# Side-chain choices in a minibinder for an SCP2 domain-containing protein

The starting design is a 66-residue, largely helical minibinder rich in glutamate and lysine. It has no well-defined position on its target, an SCP2 domain-containing protein from Actinosynnema, so none of its contacts can be assigned reliably. All structures and binding effects described here are computed rather than measured.

Target sequence: MSDLEVWVEAVVERAVESGCADRLSVRRERTGDDPVVLVDLAEGHVLSLRVKGERRVQFTLDGSGVLEVDSGDGDRLDLEWLLMAYCAAELEVEVDLRLGQFRAFRRGDDVFYLSQPLFARWWGPREWRRID

Starting binder sequence: DEEAEALLELLGSVYAEENDEEEVKELFEKYRKELIRYIKKNGLYKKQYSKKEILEIAEEALKEVQ

This is the structural model for those sequences.
């Protein structure tokens, strides 16, 4: 088990222990040799955390918003922030209405944007939606 | 190049939320090549950004290319 896989499991476990165990459930699968942690959220949303080797976690929400976490420490903190925001029922996502893709995550005034090629249509209609 | 173009589009969309959208679109289109070069030269390849980081990067980049 890689250090990155251990870290992903620890972040998910900490979220469960924070008091939102009845608002999420965790499934574990594999894609090829890659461990995948699936977190089932409210309203049928699924957060997928695919551990790719020792340096990357591929993070998607409902198959979009791909985020690759490097072994660096900053991206790990943002993943934990996201799960804690959900557990507090304060997580919102910005959806590109044309593509149906998530572009950003928000908790109150704290907003994190994803820098990925799928956001090439930045001038289109968008809206914030709460995941609760 | 794909990452630099993705960041440029993110900078423009967030900056436009805090400013005149049409003016921002015109500035980012006018200086597109210079802004892409700025992103590449400064190694701005993070996968995610806070709003404050985006606004600071956009302001500094526009200052440098104008």
């Amino acid at each position: 088990m890689s250090d990155l896989e251990v870290w992903v499991e620890a972040v998910v476990e900490r979220a469960v222990e924070s008091g939102c165990a009845d608002r999420l459930s965790v499934r574990r699968e594999r894609t090829g040799d890659d461990p995948v942690v699936l977190v089932d959220l409210a309203e049928g949303h699924v957060l997928s955390l695919r551990v790719k080797g020792e340096r990357r976690v591929q993070f998607t929400l409902d198959g979009s918003g791909v985020l690759e976490v490097d072994s660096g420490d900053g991206d790990r903190l943002d993943l934990e922030w996201l799960l804690m925001a959900y557990c507090a029922a304060e997580l919102e996502v910005e959806v590109d209405l044309r593509l149906g893709q998530f572009r950003a995550f928000r908790r109150g005034d704290d907003v994190f944007y994803l820098s990925q090629p799928l956001f090439a249509r930045w001038w289109g209609p968008r809206e914030w939606r709460r995941i609760d | 190049d794909e990452e630099a173009e993705a960041l440029l589009e993110l900078l423009g969309s967030v900056y436009a939320e805090e400013n005149d959208e049409e003016e921002v679109k015109e500035l980012f289109e006018k200086y597109r090549k210079e802004l892409i070069r700025y992103i590449k030269k400064n190694g701005l390849y993070k996968k995610q950004y806070s709003k404050k980081e985006i606004l600071e990067i956009a302001e500094e980049a526009l200052k440098e290319v104008q």

Each variant adds a mutation to the running best, initially the starting design, and the mutation is carried forward only if predicted binding improves.

## Serine 13 to aspartate

Binder Ser13, in the first helix, has no established partner on the target. With aspartate in its place, the predicted interaction suffers, and serine is kept. The binder's placement stays uncertain, so contacts cannot explain the loss, although aspartate is generally a poor helix former and costly to remove from water.

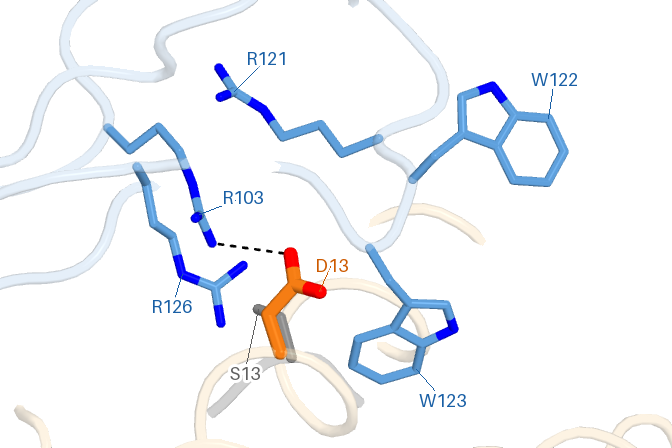
Serine 13 to aspartate, with the old side chain in gray, the new one in orange, and target Arg103, Arg121, Trp122, Trp123 and Arg126 in blue. The close-ups each come from a single predicted structure, whose polar contacts are dashed; the text goes by what most predictions agree on, which may be fewer bonds.

## Lysine 25 to phenylalanine

In the binder's second helix, Lys25, whose contacts are undefined, trades its flexible, charged chain for an aromatic ring. This leaves the modelled hold on the target looser than that of the running best, and the mutation is dropped. No dependable arrangement emerges to show what the ring meets.

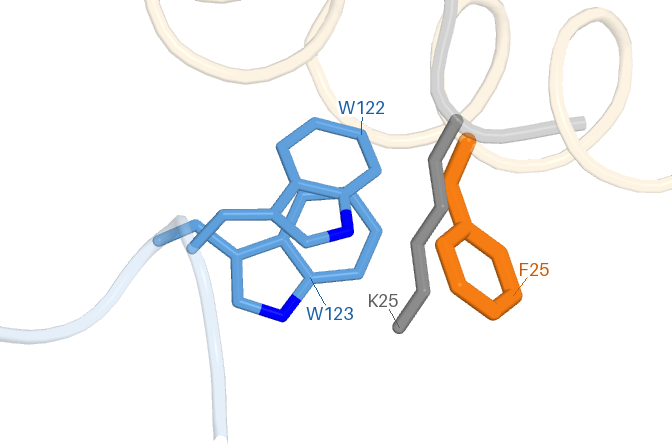
Lysine 25 to phenylalanine, shown with target Trp122 and Trp123.

## Glutamate 17 to lysine

This mutation reverses the charge of binder Glu17, a first-helix residue with no assignable partner. For predicted binding it is detrimental, and glutamate stays. The complex remains poorly defined, so the loss cannot be traced to a particular charge pair.

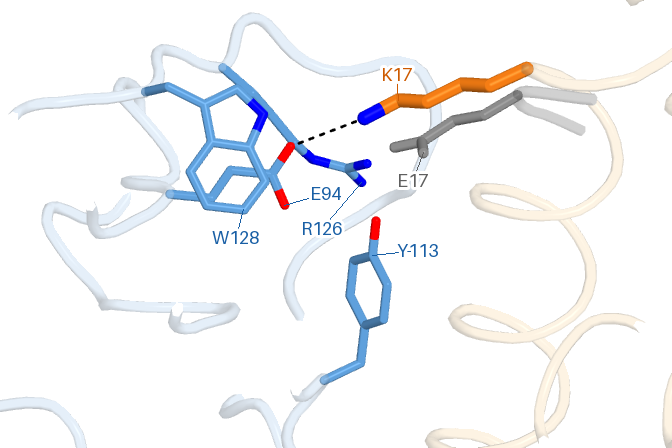
Glutamate 17 to lysine, shown with target Glu94, Tyr113, Arg126 and Trp128.

## Lysine 46 to tyrosine

Binder Lys46 lies in a loop, with unknown target neighbors, and tyrosine replaces its charge with a ring and a hydroxyl. The variant's computed binding underperforms the running best, and it is set aside. Its docking is too uncertain to supply a reason.

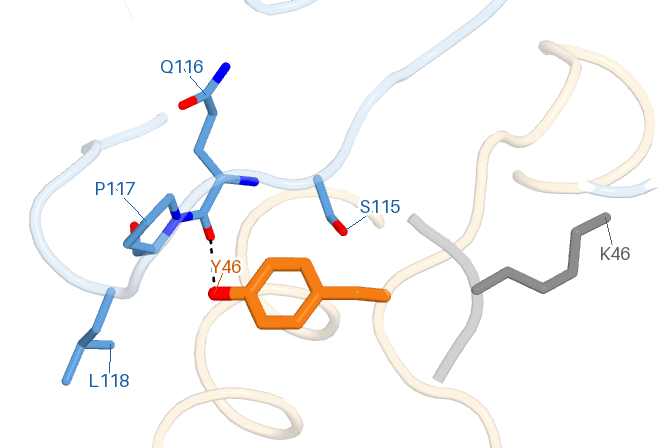
Lysine 46 to tyrosine, shown with target Ser115, Gln116, Pro117 and Leu118.

## Lysine 25 to leucine

Binder Lys25, still without defined contacts, now becomes leucine, a nonpolar residue well suited to helices. Predicted affinity worsens, and lysine is retained. The binder again fails to settle. Since both phenylalanine and leucine lose ground, this position may prefer lysine's charge or flexibility.

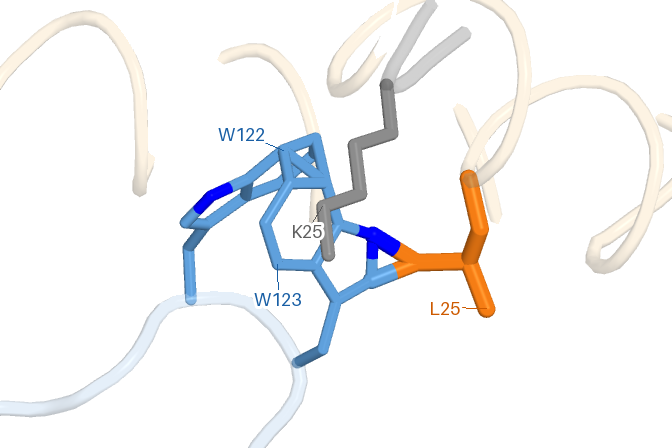
Lysine 25 to leucine, shown with target Trp122 and Trp123.

## Glutamate 21 to glutamine

Glutamine keeps the shape of binder Glu21, a second-helix residue with no known partner, while removing its charge. The predicted interaction is essentially unaffected, and the mutation is not kept. Placement remains unresolved, and this charge seems to matter little in the starting design.

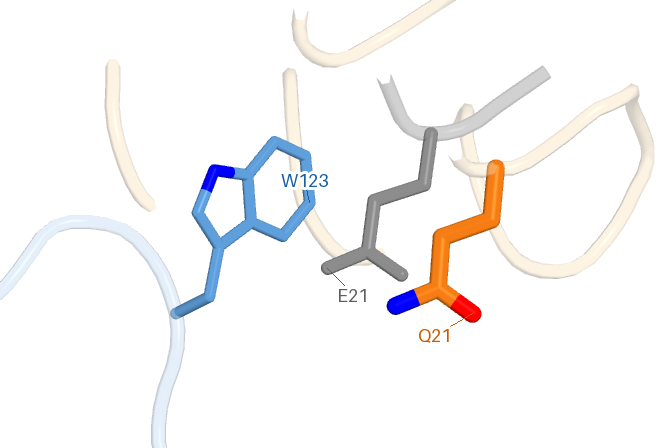
Glutamate 21 to glutamine, shown with target Trp123.

## Alanine 16 to valine

Binder Ala16, in the first helix and without a reliable contact, gains a branched side chain. Valine leaves the computed hold on the target looser, so alanine stays. There is no clear interface to interpret, but branching next to the backbone tends to disfavor helices and may contribute.

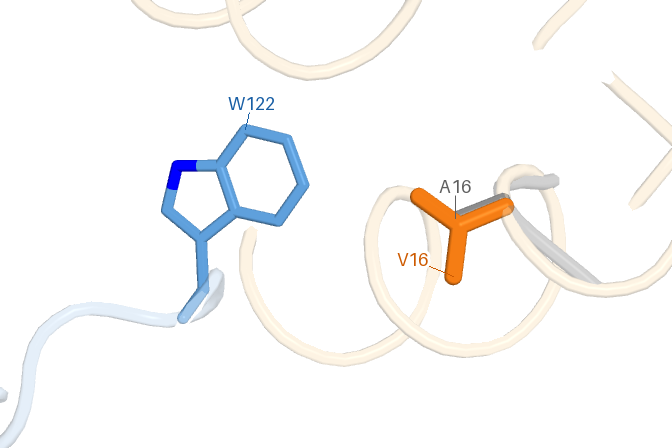
Alanine 16 to valine, with the old binder superimposed on the new pose and target Trp122 drawn.

## Glutamate 2 to lysine

Near the start of the first helix, binder Glu2, whose partners are undetermined, switches from negative to positive. For predicted binding the mutation is about neutral, and glutamate is kept. The reversal brings no definite position on the target.

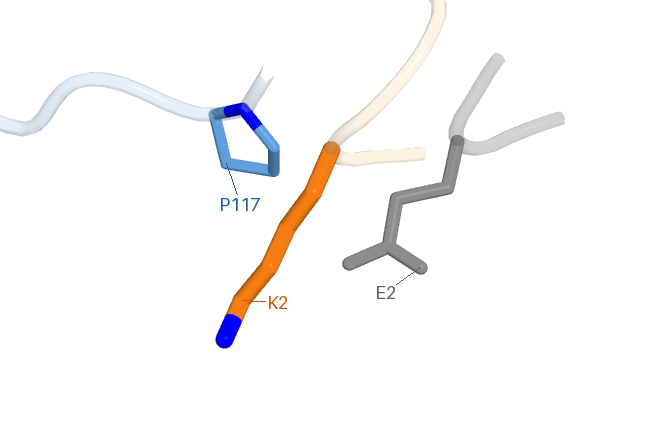
Glutamate 2 to lysine, shown with target Pro117.

## Valine 24 to leucine

Binder Val24, in the second helix, has no assigned contact, and leucine lengthens it while keeping it nonpolar. The variant's modelled binding parallels the running best, which stands. Leu24 makes no consistent contact with the target, which probably accounts for the lack of effect.

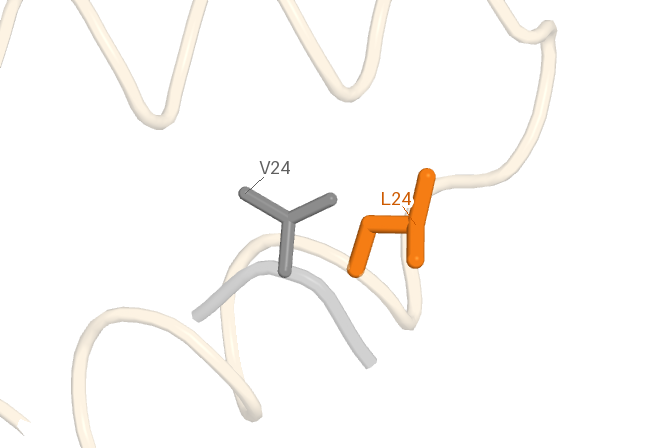
Valine 24 to leucine, with no target residue near enough to be drawn.

## Glutamate 17 to tryptophan

Binder Glu17, its partners still unknown, is exchanged for the largest aromatic side chain. Predicted affinity worsens, and the mutation is discarded. No trustworthy contacts appear. Both lysine and tryptophan remove the negative charge here, so the starting design may benefit from it, though how is unclear.

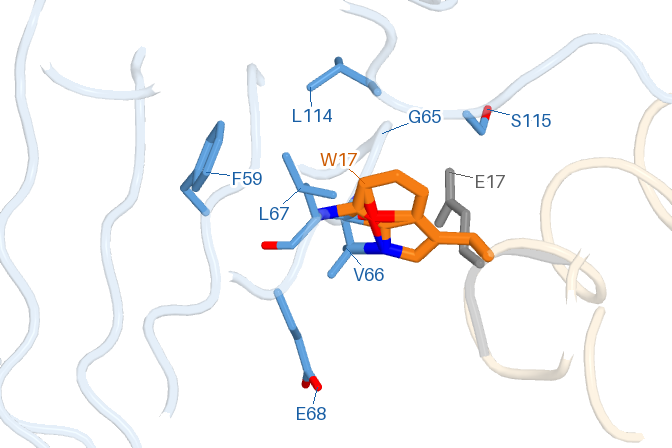
Glutamate 17 to tryptophan, with the old binder superimposed on the new pose and target Phe59, Gly65, Val66, Leu67, Glu68, Leu114 and Ser115 drawn.

## Leucine 7 to valine

This mutation shortens binder Leu7, a first-helix residue with no defined role at the interface. The computed interaction is largely unaffected, and leucine remains. Val7 only grazes target Tyr113, probably too lightly to add much.

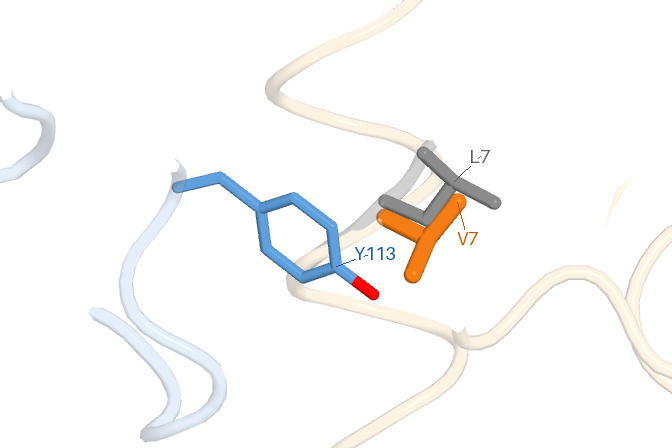
Leucine 7 to valine, with the old binder superimposed on the new pose and target Tyr113 drawn.

## Alanine 6 to glutamate

Binder Ala6, in the first helix, has no settled neighbor on the target, and glutamate makes it longer and charged. The predicted hold becomes looser, so alanine is retained. The site may favor a small nonpolar group, but the variant's geometry is too uncertain to confirm this.

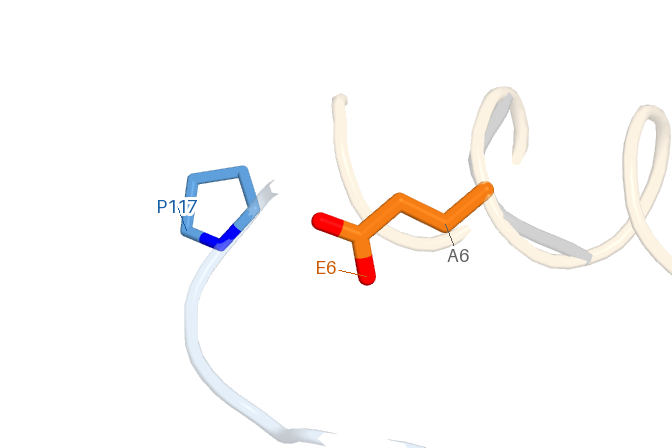
Alanine 6 to glutamate, with the old binder superimposed on the new pose and target Pro117 drawn.

## Leucine 10 to phenylalanine

A helical turn further along, binder Leu10, also without assignable contacts, becomes a larger, flat hydrophobic residue. For modelled binding the mutation is detrimental, and leucine stays. The ring may fit less well, although no reliable complex is available to show it.

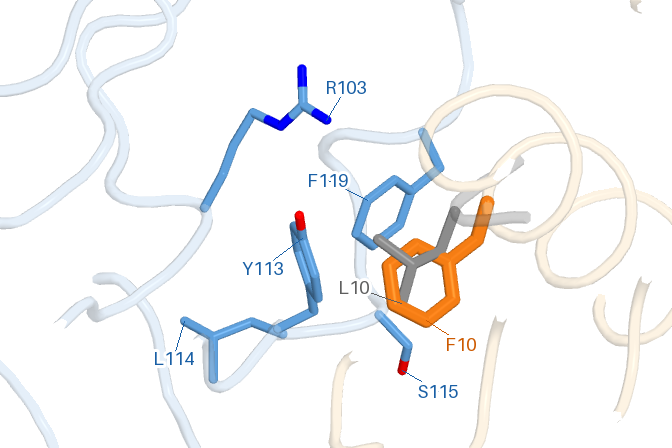
Leucine 10 to phenylalanine, shown with target Arg103, Tyr113, Leu114, Ser115 and Phe119.

## Serine 50 to tryptophan

Binder Ser50 lies in a short strand just before the third helix and has no established target contact. Tryptophan replaces its small hydroxyl with a broad indole ring. The variant's predicted binding outperforms the running best by a wide margin, and it becomes the new running best.

The binder now has a defined position. Trp50 rests against target Asp78 and Trp81, both helical residues, and against Asp110, Val111 and Phe112 on a strand. An indole offers a large, rigid face to nonpolar neighbors and an NH group to polar ones, which suits this mixture of aromatic, aliphatic and acidic residues. It probably acts as an anchor, spanning a site that serine is too small to fill.

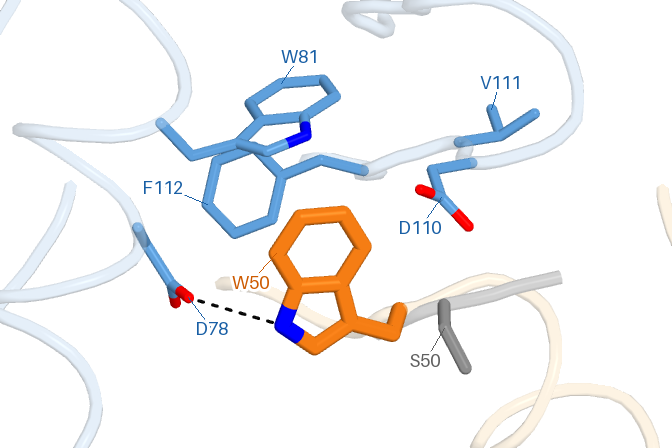
Serine 50 to tryptophan, shown with target Asp78, Trp81, Asp110, Val111 and Phe112.

## Serine 13 to phenylalanine

With Trp50 in place, Ser13 in the binder's first helix forms a hydrogen bond with target Arg103. Phenylalanine substitutes a nonpolar ring for its hydroxyl. Predicted affinity improves, and Phe13 is carried forward alongside Trp50.

The hydrogen bond is gone, and Phe13 instead lies against target Trp122, Trp123 and Arg126. Elsewhere, binder Leu10 gains contact with target Trp122, and binder Glu17 no longer sits close to the like charge of target Glu94. A phenyl ring pairs well with both tryptophan rings and the flat end of arginine. This packing, perhaps helped by reduced repulsion, appears to be worth more than a hydrogen bond that must compete with water.

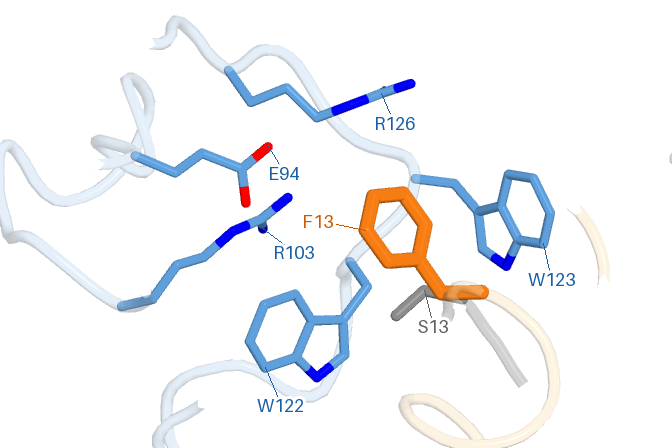
Serine 13 to phenylalanine, shown with target Glu94, Arg103, Trp122, Trp123 and Arg126.

## Glutamate 2 to tryptophan

In the running best, binder Glu2 touches Pro117 in a target loop. When it becomes tryptophan, the predicted interaction is about the same, and the mutation is not adopted.

Trp2 meets the same proline and finds no further partner. Aromatic rings often stack well on proline, but at the tip of a helix much of the added surface may remain in solvent. Lysine is similarly neutral here in the starting design, which suggests a tolerant position at the rim of the interface.

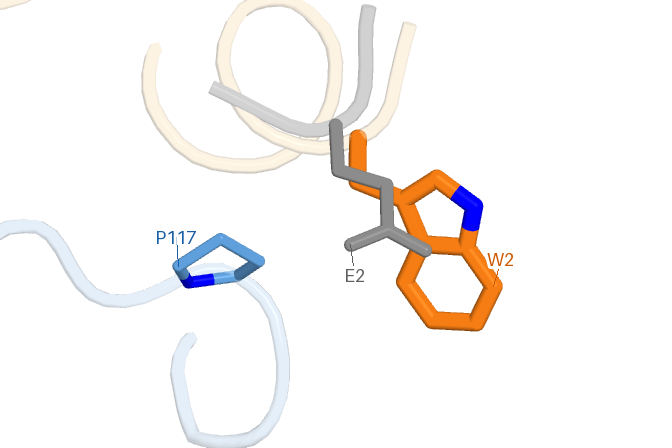
Glutamate 2 to tryptophan, shown with target Pro117.

## Phenylalanine 13 to arginine

Binder Phe13, which nestles against target Trp122, Trp123 and Arg126, is replaced by a long, positively charged side chain. Arginine leaves the modelled hold on the target far looser than that of the running best, and phenylalanine is kept.

Arg13 forms a salt bridge with target Glu94 and still touches Trp122 and Arg126, but it loses Trp123 and brings its charge close to target Arg103 and Arg126. Contacts also disappear along the helix: binder Ala6 parts from target Pro117, binder Glu9 from target Ala120, and binder Leu10 from target Trp122. Repulsion and poorer packing probably shift the helix, at a cost the salt bridge cannot repay. Aspartate also fares poorly here, albeit in the starting design, consistent with a site that prefers an uncharged ring to either charge.

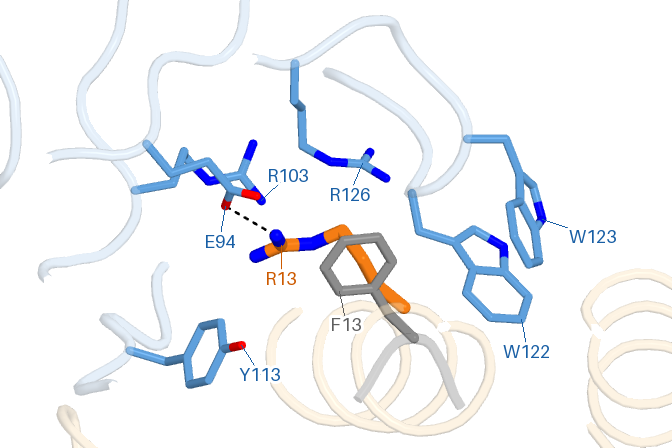
Phenylalanine 13 to arginine, shown with target Glu94, Arg103, Tyr113, Trp122, Trp123 and Arg126.

## The resulting design

The best design overall combines serine 50 to tryptophan with serine 13 to phenylalanine. Its predicted binding is far better than that of the starting design, and its interface is modelled with confidence.

Final binder sequence: DEEAEALLELLGFVYAEENDEEEVKELFEKYRKELIRYIKKNGLYKKQYWKKEILEIAEEALKEVQ

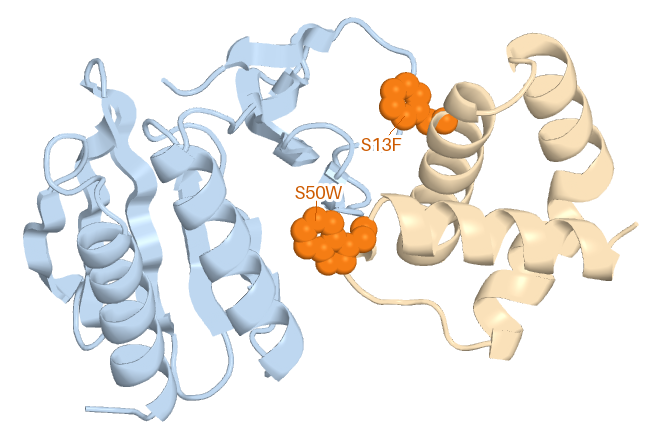
The whole final complex, with the target in pale blue, the binder in pale orange, and the mutated side chains Phe13 and Trp50 as orange spheres.

## What this target wants from a binder

The predictions favor an aromatic anchor on the binder's short strand and another on its first helix. At binder position 50 they favor tryptophan, which in the final model lies against the target patch around Trp81 and Phe112 and forms a hydrogen bond with target Asp78. Around it, the backbones pair through hydrogen bonds from binder Lys47, Tyr49 and Lys51 to target Ser115, Tyr113 and Val111, respectively.

At binder position 13 they favor an uncharged aromatic ring against target Trp122, Trp123 and Arg126. Nonpolar neighbors on the helix support it: binder Ala6 meets target Gln116 and Pro117, while binder Leu10 and Val14 meet target Tyr113. Binder Ala16, Glu21 and Lys25 gather around target Trp123.

The predictions disfavor charge at binder position 13, even when it brings a salt bridge. They also favor keeping binder Ala6 and Ala16 small and retaining Leu10, Glu17, Lys25 and Lys46, though that evidence comes from variants without a settled position on the target. Aromatic bulk alone is not enough, since it brings no gain at binder positions 2, 10, 17, 25 or 46. It improves predicted binding where a small serine gives way to a ring that reaches the target's own aromatic patches.